# Designing a minibinder for a Brachybacterium 2'-5' RNA ligase family protein

Target sequence: MHLTLQDAPSAEATIRRVQESLAEVDAVRPVPVQGLHLTMAGVGFTDEVAAGQLHEVSQQVFARAEAIESTPLVLDSMLIASEAVMFCAREESWLEELLTIQREAVDQVVGRREWGPFHPHVSIAYADAMTAVDEVRDALEDHVAVLEPVEIERPVLTLMRLGRDRNVYEWDVVRELSLSR

Starting binder: MSEVEKLKEMAKKRGLKVMFPEEPDEDIEQTLEILFQRKDGKLYETIYLYQYRDGKWVLIGKAEKEL

Here is the predicted structure of the unmutated complex.
């Protein structure tokens, strides 16, 4: 399950400017606007989770998520890793609550998992592991010197089926819930 | 060039203060990350060095500067 962006032209414009600065860096692939997302709890692959289990997880999560009142999702830091360039989200209690709802539903319906630490982020580009983070950092000098926060006022809880092609993200939206009022 | 030497070189290039909370291991899998964040209204650049130890990524080195 993910948070997706709805009606976020200012955020999209800022992200596009950062992505344009990366055009000169080999093997860095920008994430298209329709592919931008914040990953939360994964349910599983379609060959690992029965359709009835997916439906039950969805029903529990979206029913409980109706009570969540979000604030704008604020992306106020940037992380450059060997595999990706990402904006990191500010901690918010509603975001932690929404994650708890999702993890509980998956644990109950599909089975207990080892849940890792939650580091909410939006990947804006993927990189070959051979790309030097120093090269990316130099390309982004003008952006990181200011580091303007990116605000997403209308986060959308989205259950989606993701493609396995890491170079081009394609997905089908199964269910959505706008968290803004 | 090892990621330890890359950290030192990047830190020297940008005037960052380097720390090694853990002793670096010469010949294991490792990676670098660069974080830009605001703390108390001030902007920081932090470079992290991680090494893969016993199935986990462990923070080994750090370099940081207020921009």
């Amino acid at each position: 399950m993910h948070l997706t962006l709805q009606d976020a032209p200012s955020a999209e414009a800022t992200i596009r400017r950062v992505q344009e600065s990366l055009a000169e860096v080999d093997a860095v692939r920008p994430v298209p606007v329709q592919g931008l997302h914040l990953t939360m709890a994964g349910v599983g692959f379609t060959d690992e989770v029965a359709a009835g289990q997916l439906h039950e997880v969805s029903q529990q999560v979206f029913a409980r998520a109706e009570a969540i009142e979000s604030t704008p999702l604020v992306l106020d830091s940037m992380l450059i890793a060997s595999e990706a360039v990402m904006f990191c989200a500010r901690e918010e209690s509603w975001l932690e609550e929404l994650l708890t709802i999702q993890r509980e539903a998956v644990d109950q319906v599909v089975g207990r998992r080892e849940w890792g630490p939650f580091h909410p982020h939006v990947s804006i580009a993927y990189a070959d592991a051979m790309t030097a983070v120093d090269e990316v950092r130099d390309a982004l000098e003008d952006h990181v010197a200011v580091l303007e926060p990116v605000e997403i006022e209308r986060p959308v809880l989205t259950l989606m089926r993701l493609g396995r092609d890491r170079n081009v993200y394609e997905w089908d939206v199964v269910r959505e819930l706008s968290l803004s009022r | 060039m090892s990621e330890v030497e890359k950290l030192k070189e990047m830190a020297k290039k940008r005037g960052l203060k380097v720390m090694f909370p853990e002793e670096p291991d010469e010949d294991i899998e490792q990676t670098l990350e660069i974080l830009f964040q605001r703390k108390d209204g001030k902007l920081y650049e932090t470079i992290y060095l991680y090494q893969y130890r016993d199935g986990k990524w462990v923070l080994i080195g750090k370099a940081e500067k207020e921009l």

All structures and binding effects here are model predictions, and experiments might show something different.

## Trial 1

Problem: On the binder's second strand, Glu33 rests on target Leu79 and Ala81, while Phe36 pairs backbones with target Met78 and packs against Arg137, Val144 and Leu147. Third-strand Leu43 contacts target Ala145 and Leu147. What do Glu33Asp, Phe36Ala and Leu43Phe do?

Solution: The modelled interface deteriorates sharply, with no reliable pose. Losing the Phe36 ring plausibly leaves a hydrophobic gap, though the mutations act together.

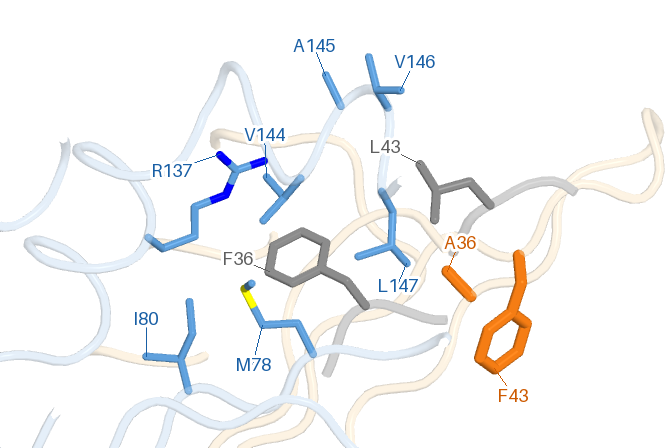
Phe36Ala and Leu43Phe overlaid on the earlier pose near target Arg137, Val144 and Leu147, with old side chains gray, new ones orange and target residues blue. These views use one predicted model apiece and draw its polar contacts as dashes; the text goes by what most predictions agree on, which may be fewer bonds.

## Trial 2

Problem: Beside binder Phe36, Gln37 grazes target Ser77 and Leu147, and Arg38 hydrogen-bonds to the target's Val146 backbone. How do Phe36Trp, Gln37Met and Arg38Leu fare?

Solution: Predicted affinity is much lower. Binder Trp36 now pairs with target Ile80 and Leu38 with Met78, while Leu43 loses its packing. The strand has slipped, perhaps to accommodate the larger ring.

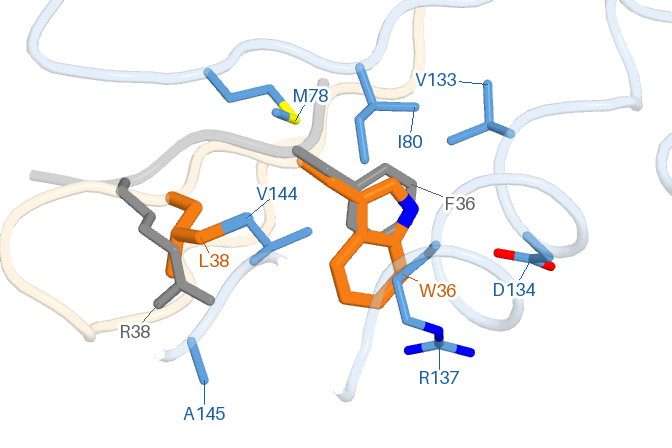
Phe36Trp and Arg38Leu near target Met78, Ile80 and Arg137, with the old binder overlaid on the new pose.

## Trial 3

Problem: Binder Glu33 lies against the target's strand, and Phe36 reaches its helical Arg137 and Val144. What follows from Glu33Ile and Phe36Tyr?

Solution: The variant scores far below the working design, still the starting sequence. In a shifted pose, Ile33 packs only on target Leu79, and Tyr36 keeps its backbone pairing but packs only on Val144. A hydroxyl may fit poorly in this largely nonpolar site.

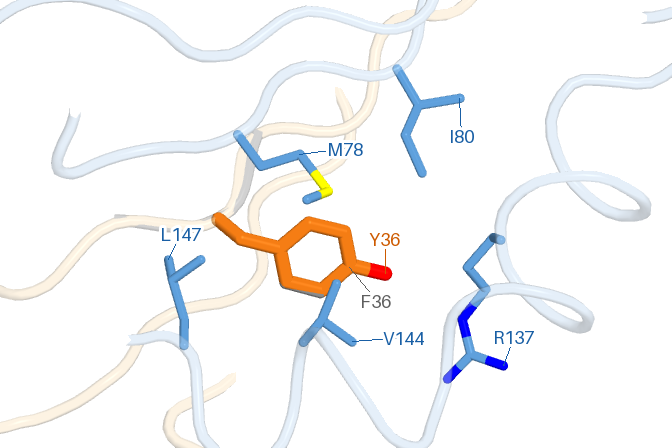
Phe36Tyr near target Met78, Arg137, Val144 and Leu147.

## Trial 4

Problem: Arg14, on the binder's helix, forms salt bridges with target Asp134 and Asp138 but presses against the like-charged Arg137. Binder Leu43 covers target Ala145 and Leu147. What do Arg14Tyr and Leu43Glu change?

Solution: This pair is predicted to bind far worse. Tyr14 packs on and hydrogen-bonds to target Arg137, but Glu43 only skims the surface, the pose moves and binder Arg38 loses its hydrogen bond. Placing a charge on a hydrophobic patch is the likelier cost.

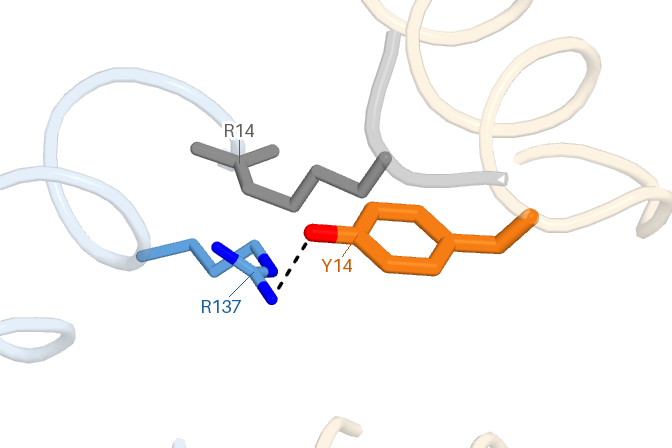
Arg14Tyr beside target Arg137, with the old binder overlaid on the new pose.

## Trial 5

Problem: Third-strand Glu45 of the binder forms a salt bridge with target Arg137, which Phe36 also touches. What happens with Glu45Val, Phe36Ile and, beside target Ala81, Glu33Gln?

Solution: Predicted affinity falls steeply, and the binder shifts. Gln33 retains target Ala81, Ile36 packs on Met78 and Val144, and Val45 makes no lasting contact. Withdrawing both a ring and an acid from target Arg137 probably hurts.

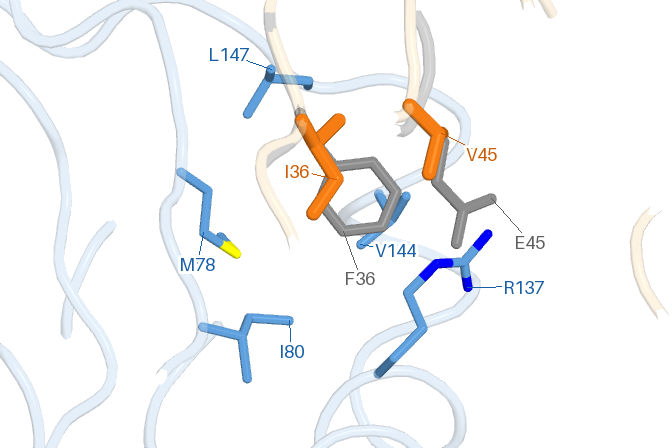
Phe36Ile and Glu45Val near target Met78, Arg137 and Val144.

## Trial 6

Problem: The binder's helical Lys13 bridges to target Asp134 and Asp138, second-strand Leu32 brushes Val133, and Arg38 bonds to the Val146 backbone. How do Lys13Arg, Leu32Phe and Arg38Lys compare?

Solution: The modelled interface deteriorates. The pose shifts and Phe32 packs on target Val133, but Arg13 bridges only to Asp134 and Lys38 loses the hydrogen bond. Arginine and lysine share a charge yet differ in reach and bonding geometry, which may matter here.

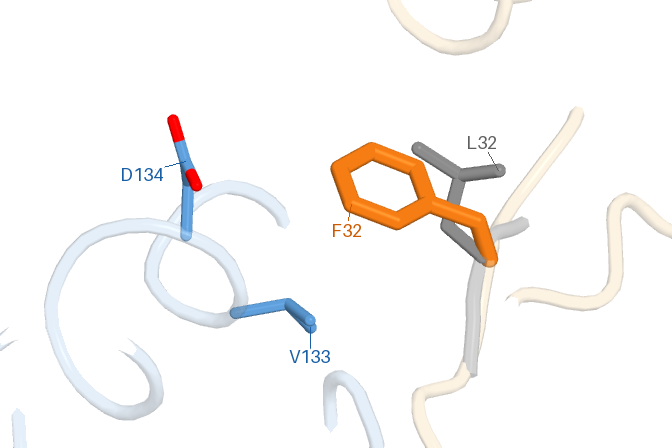
Leu32Phe beside target Val133 and Asp134.

## Trial 7

Problem: Binder Lys13 faces target Asp134 and Asp138, and mid-strand Leu35 packs on target Leu79. What do Lys13Glu and Leu35Pro bring?

Solution: The variant is predicted to bind much worse and has no dependable pose. Either mutation could be responsible: glutamate would repel the aspartates, and proline, lacking a backbone NH, disrupts strands.

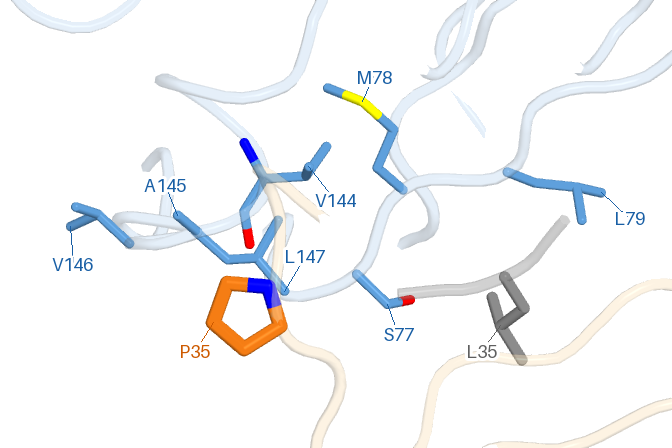
Leu35Pro overlaid on the earlier pose near target Ser77, Met78 and Leu79.

## Trial 8

Problem: The binder's helical Val4 and Leu7 make no sustained target contact, and Leu32 lightly touches target Ile80, Ala81, Ser82 and Val133. What is the effect of Val4Ala, Leu7Phe and Leu32Ile?

Solution: Predicted affinity is higher, and this becomes the working design. The mutated positions contact the target as before, while binder Arg14 gains a salt bridge to target Glu141. Isoleucine's preference for strands or altered helix packing might help, but the contacts leave the cause open.

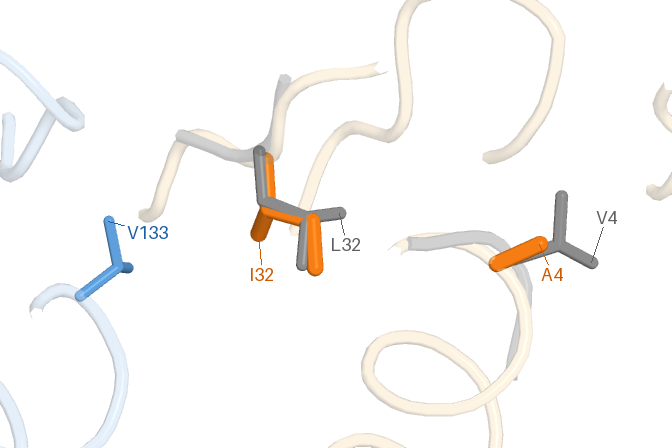
Leu32Ile and Val4Ala, with target Val133.

## Trial 9

Problem: Binder Ile32 grazes target Val133, and Phe36 nestles among target Arg137, Val144 and Leu147. How do Ile32Gly and Phe36Lys fare?

Solution: They score far below the working design, and no convincing pose emerges. Glycine probably loosens the strand, while lysine would bring positive charge into a greasy site beside target Arg137.

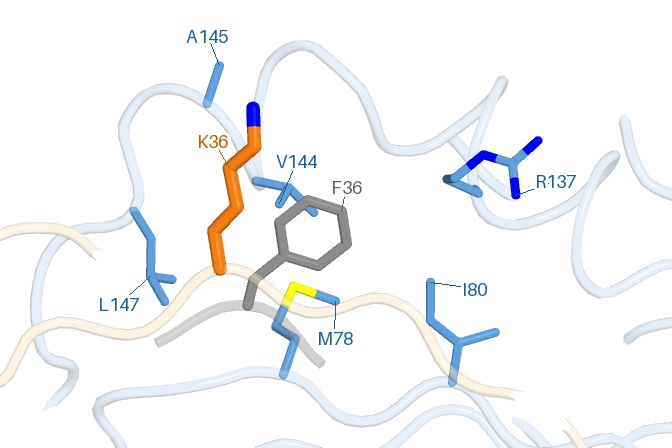
Phe36Lys near target Arg137, Val144 and Leu147.

## Trial 10

Problem: The binder's helical Glu3 has no regular target partner, whereas Glu45 pairs with target Arg137. What comes of Glu3Asp and Glu45Thr?

Solution: The modelled interface deteriorates greatly. Asp3 grazes target Met130, and Thr45 packs on and hydrogen-bonds to Arg137. Binder Arg38 switches to the target's Leu147 backbone, and Leu43 loses its packing there. Despite added packing elsewhere, a neutral hydroxyl seems a poor substitute for the salt bridge.

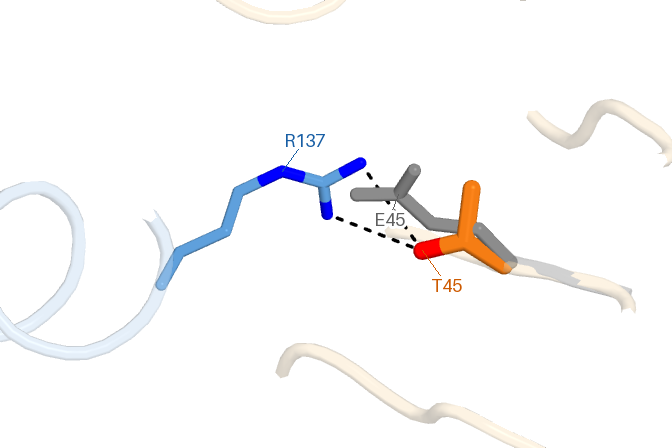
Glu45Thr beside target Arg137.

## Trial 11

Problem: Binder Leu43 sits on target Ala145 and Leu147. What does Leu43Phe do alongside Glu3Asp, away from the interface?

Solution: Predicted affinity is far lower. Phe43 packs on target Val144 and Leu147, binder Arg38 again switches to the Leu147 backbone, and Arg14 loses target Glu141. The ring may be too bulky. However, Asp3, though it makes no steady contact here, is shared with trial 10 and could contribute to both losses.

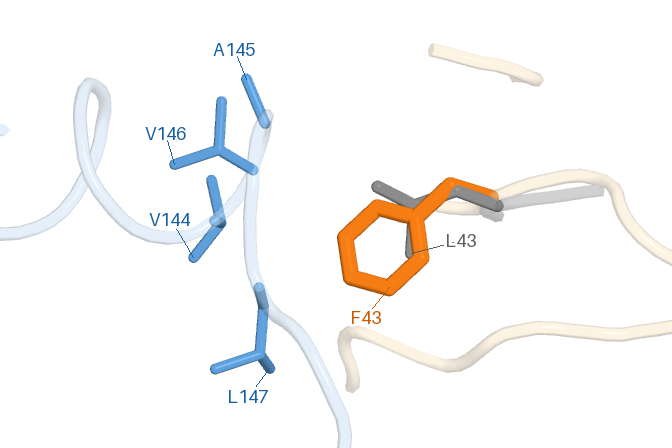
Leu43Phe near target Val144, Ala145, Val146 and Leu147.

## Trial 12

Problem: Binder Arg14 now bridges to target Glu141 while lying against Arg137, and Gln37 skims target Asp76, Ser77 and Leu147. What do Arg14Tyr and Gln37Ala do?

Solution: The variant is predicted to bind better and becomes the working design. Tyr14 packs on target Arg137 and Asp138 and hydrogen-bonds to the latter, while Ala37 remains peripheral. Binder Lys6 takes over from Lys13 in bridging to target Asp134, and Arg38 gains a bond to the Leu147 backbone. Replacing charge repulsion with aromatic packing plausibly helps, which points to Leu43Glu as the liability in trial 4.

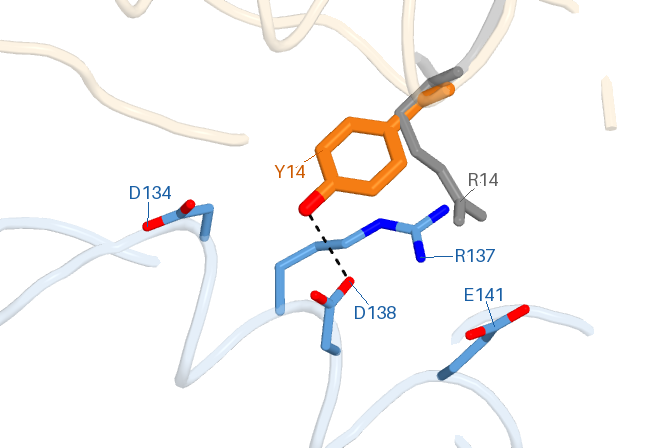
Arg14Tyr among target Asp134, Arg137, Asp138 and Glu141.

## Trial 13

Problem: Pro21, in the binder's first strand, has no persistent target contact, and Glu33 packs on target Leu79 and Ala81. What follows from Pro21Leu and Glu33Lys?

Solution: The modelled interface improves, and both mutations join the working design. Leu21 stays off the interface and Lys33 packs only on target Ala81, so contacts do not explain the gain. Removing proline may steady the sheet, or lysine may suit this acidic target.

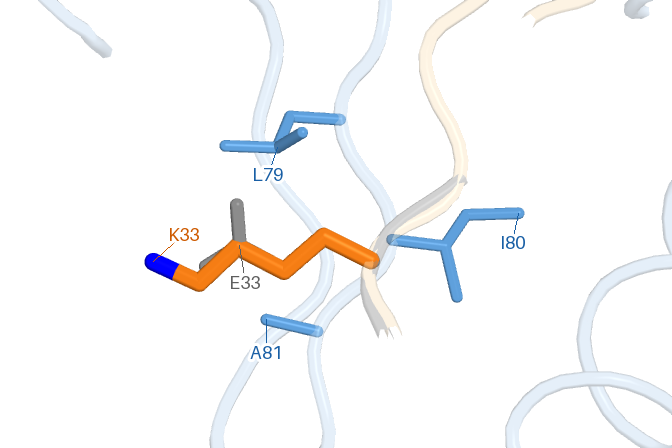
Glu33Lys near target Leu79, Ile80 and Ala81.

## Trial 14

Problem: Binder Phe36 packs on target Arg137 and Val144, Arg38 bonds to the Val146 backbone, and terminal Leu67 brushes Val144. How do Phe36Met, Arg38Ile and Leu67Glu fare?

Solution: Predicted affinity drops heavily, with no trustworthy pose. Flexible methionine may not replace a flat ring, and isoleucine's side chain cannot donate a hydrogen bond.

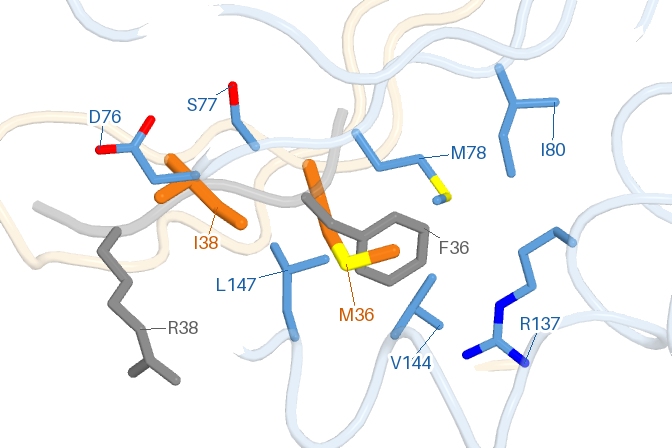
Phe36Met and Arg38Ile overlaid on the earlier pose near target Met78, Arg137 and Val144.

## Trial 15

Problem: Binder Ile32 now packs on target Val133, and Glu45 still bridges to target Arg137. What do Ile32Lys and Glu45Arg change?

Solution: The result scores far below the working design. Lys32 bridges to target Asp134 but approaches Arg137, which Arg45 only grazes. Binder Lys6 and Met10 lose target Asp134, and Lys13 loses Asp138. The added positive charge probably repels target Arg137 and disturbs the helix contacts.

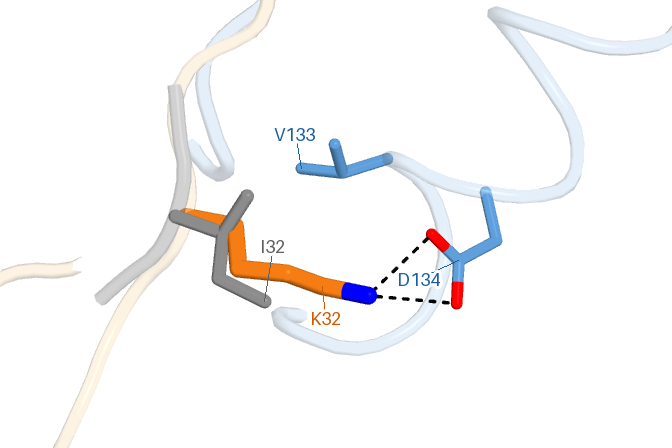
Ile32Lys beside target Val133 and Asp134.

## What the target wants

The best design comes from trial 13 and carries Val4Ala, Leu7Phe, Arg14Tyr, Pro21Leu, Leu32Ile, Glu33Lys and Gln37Ala. It is predicted to bind far better than the start, with a confidently modelled interface.

Final binder: MSEAEKFKEMAKKYGLKVMFLEEPDEDIEQTIKILFARKDGKLYETIYLYQYRDGKWVLIGKAEKEL

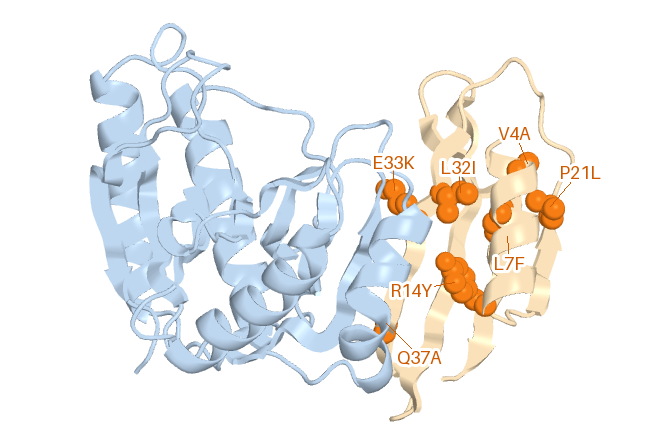
The final complex, with the target pale blue, the binder pale orange and mutated side chains as orange spheres.

Mutations came in groups, so individual preferences are inferences. The predictions favor a binder strand whose Ile34 and Phe36 pair backbones with target Ile80 and Met78. Hydrophobic side chains support it: binder Ile32 and Ile34 on target Val133, Leu35 on Leu79, and Leu43 on Val146 and Leu147. Every variant replacing Phe36 scores far lower, whereas position 33 accepts lysine.

Target Arg137 appears best served by aromatic packing from binder Tyr14 and Phe36, plus an acid at position 45. The predictions also favor binder Lys6 and Lys13 facing target Asp134 and Asp138, Met10 packing on Val133 and Asp134, and Arg38 reaching the Val146 backbone. They argue against proline or glycine in the pairing strand, charge or extra bulk at binder position 43, an acid at 13, and more positive charge near target Arg137.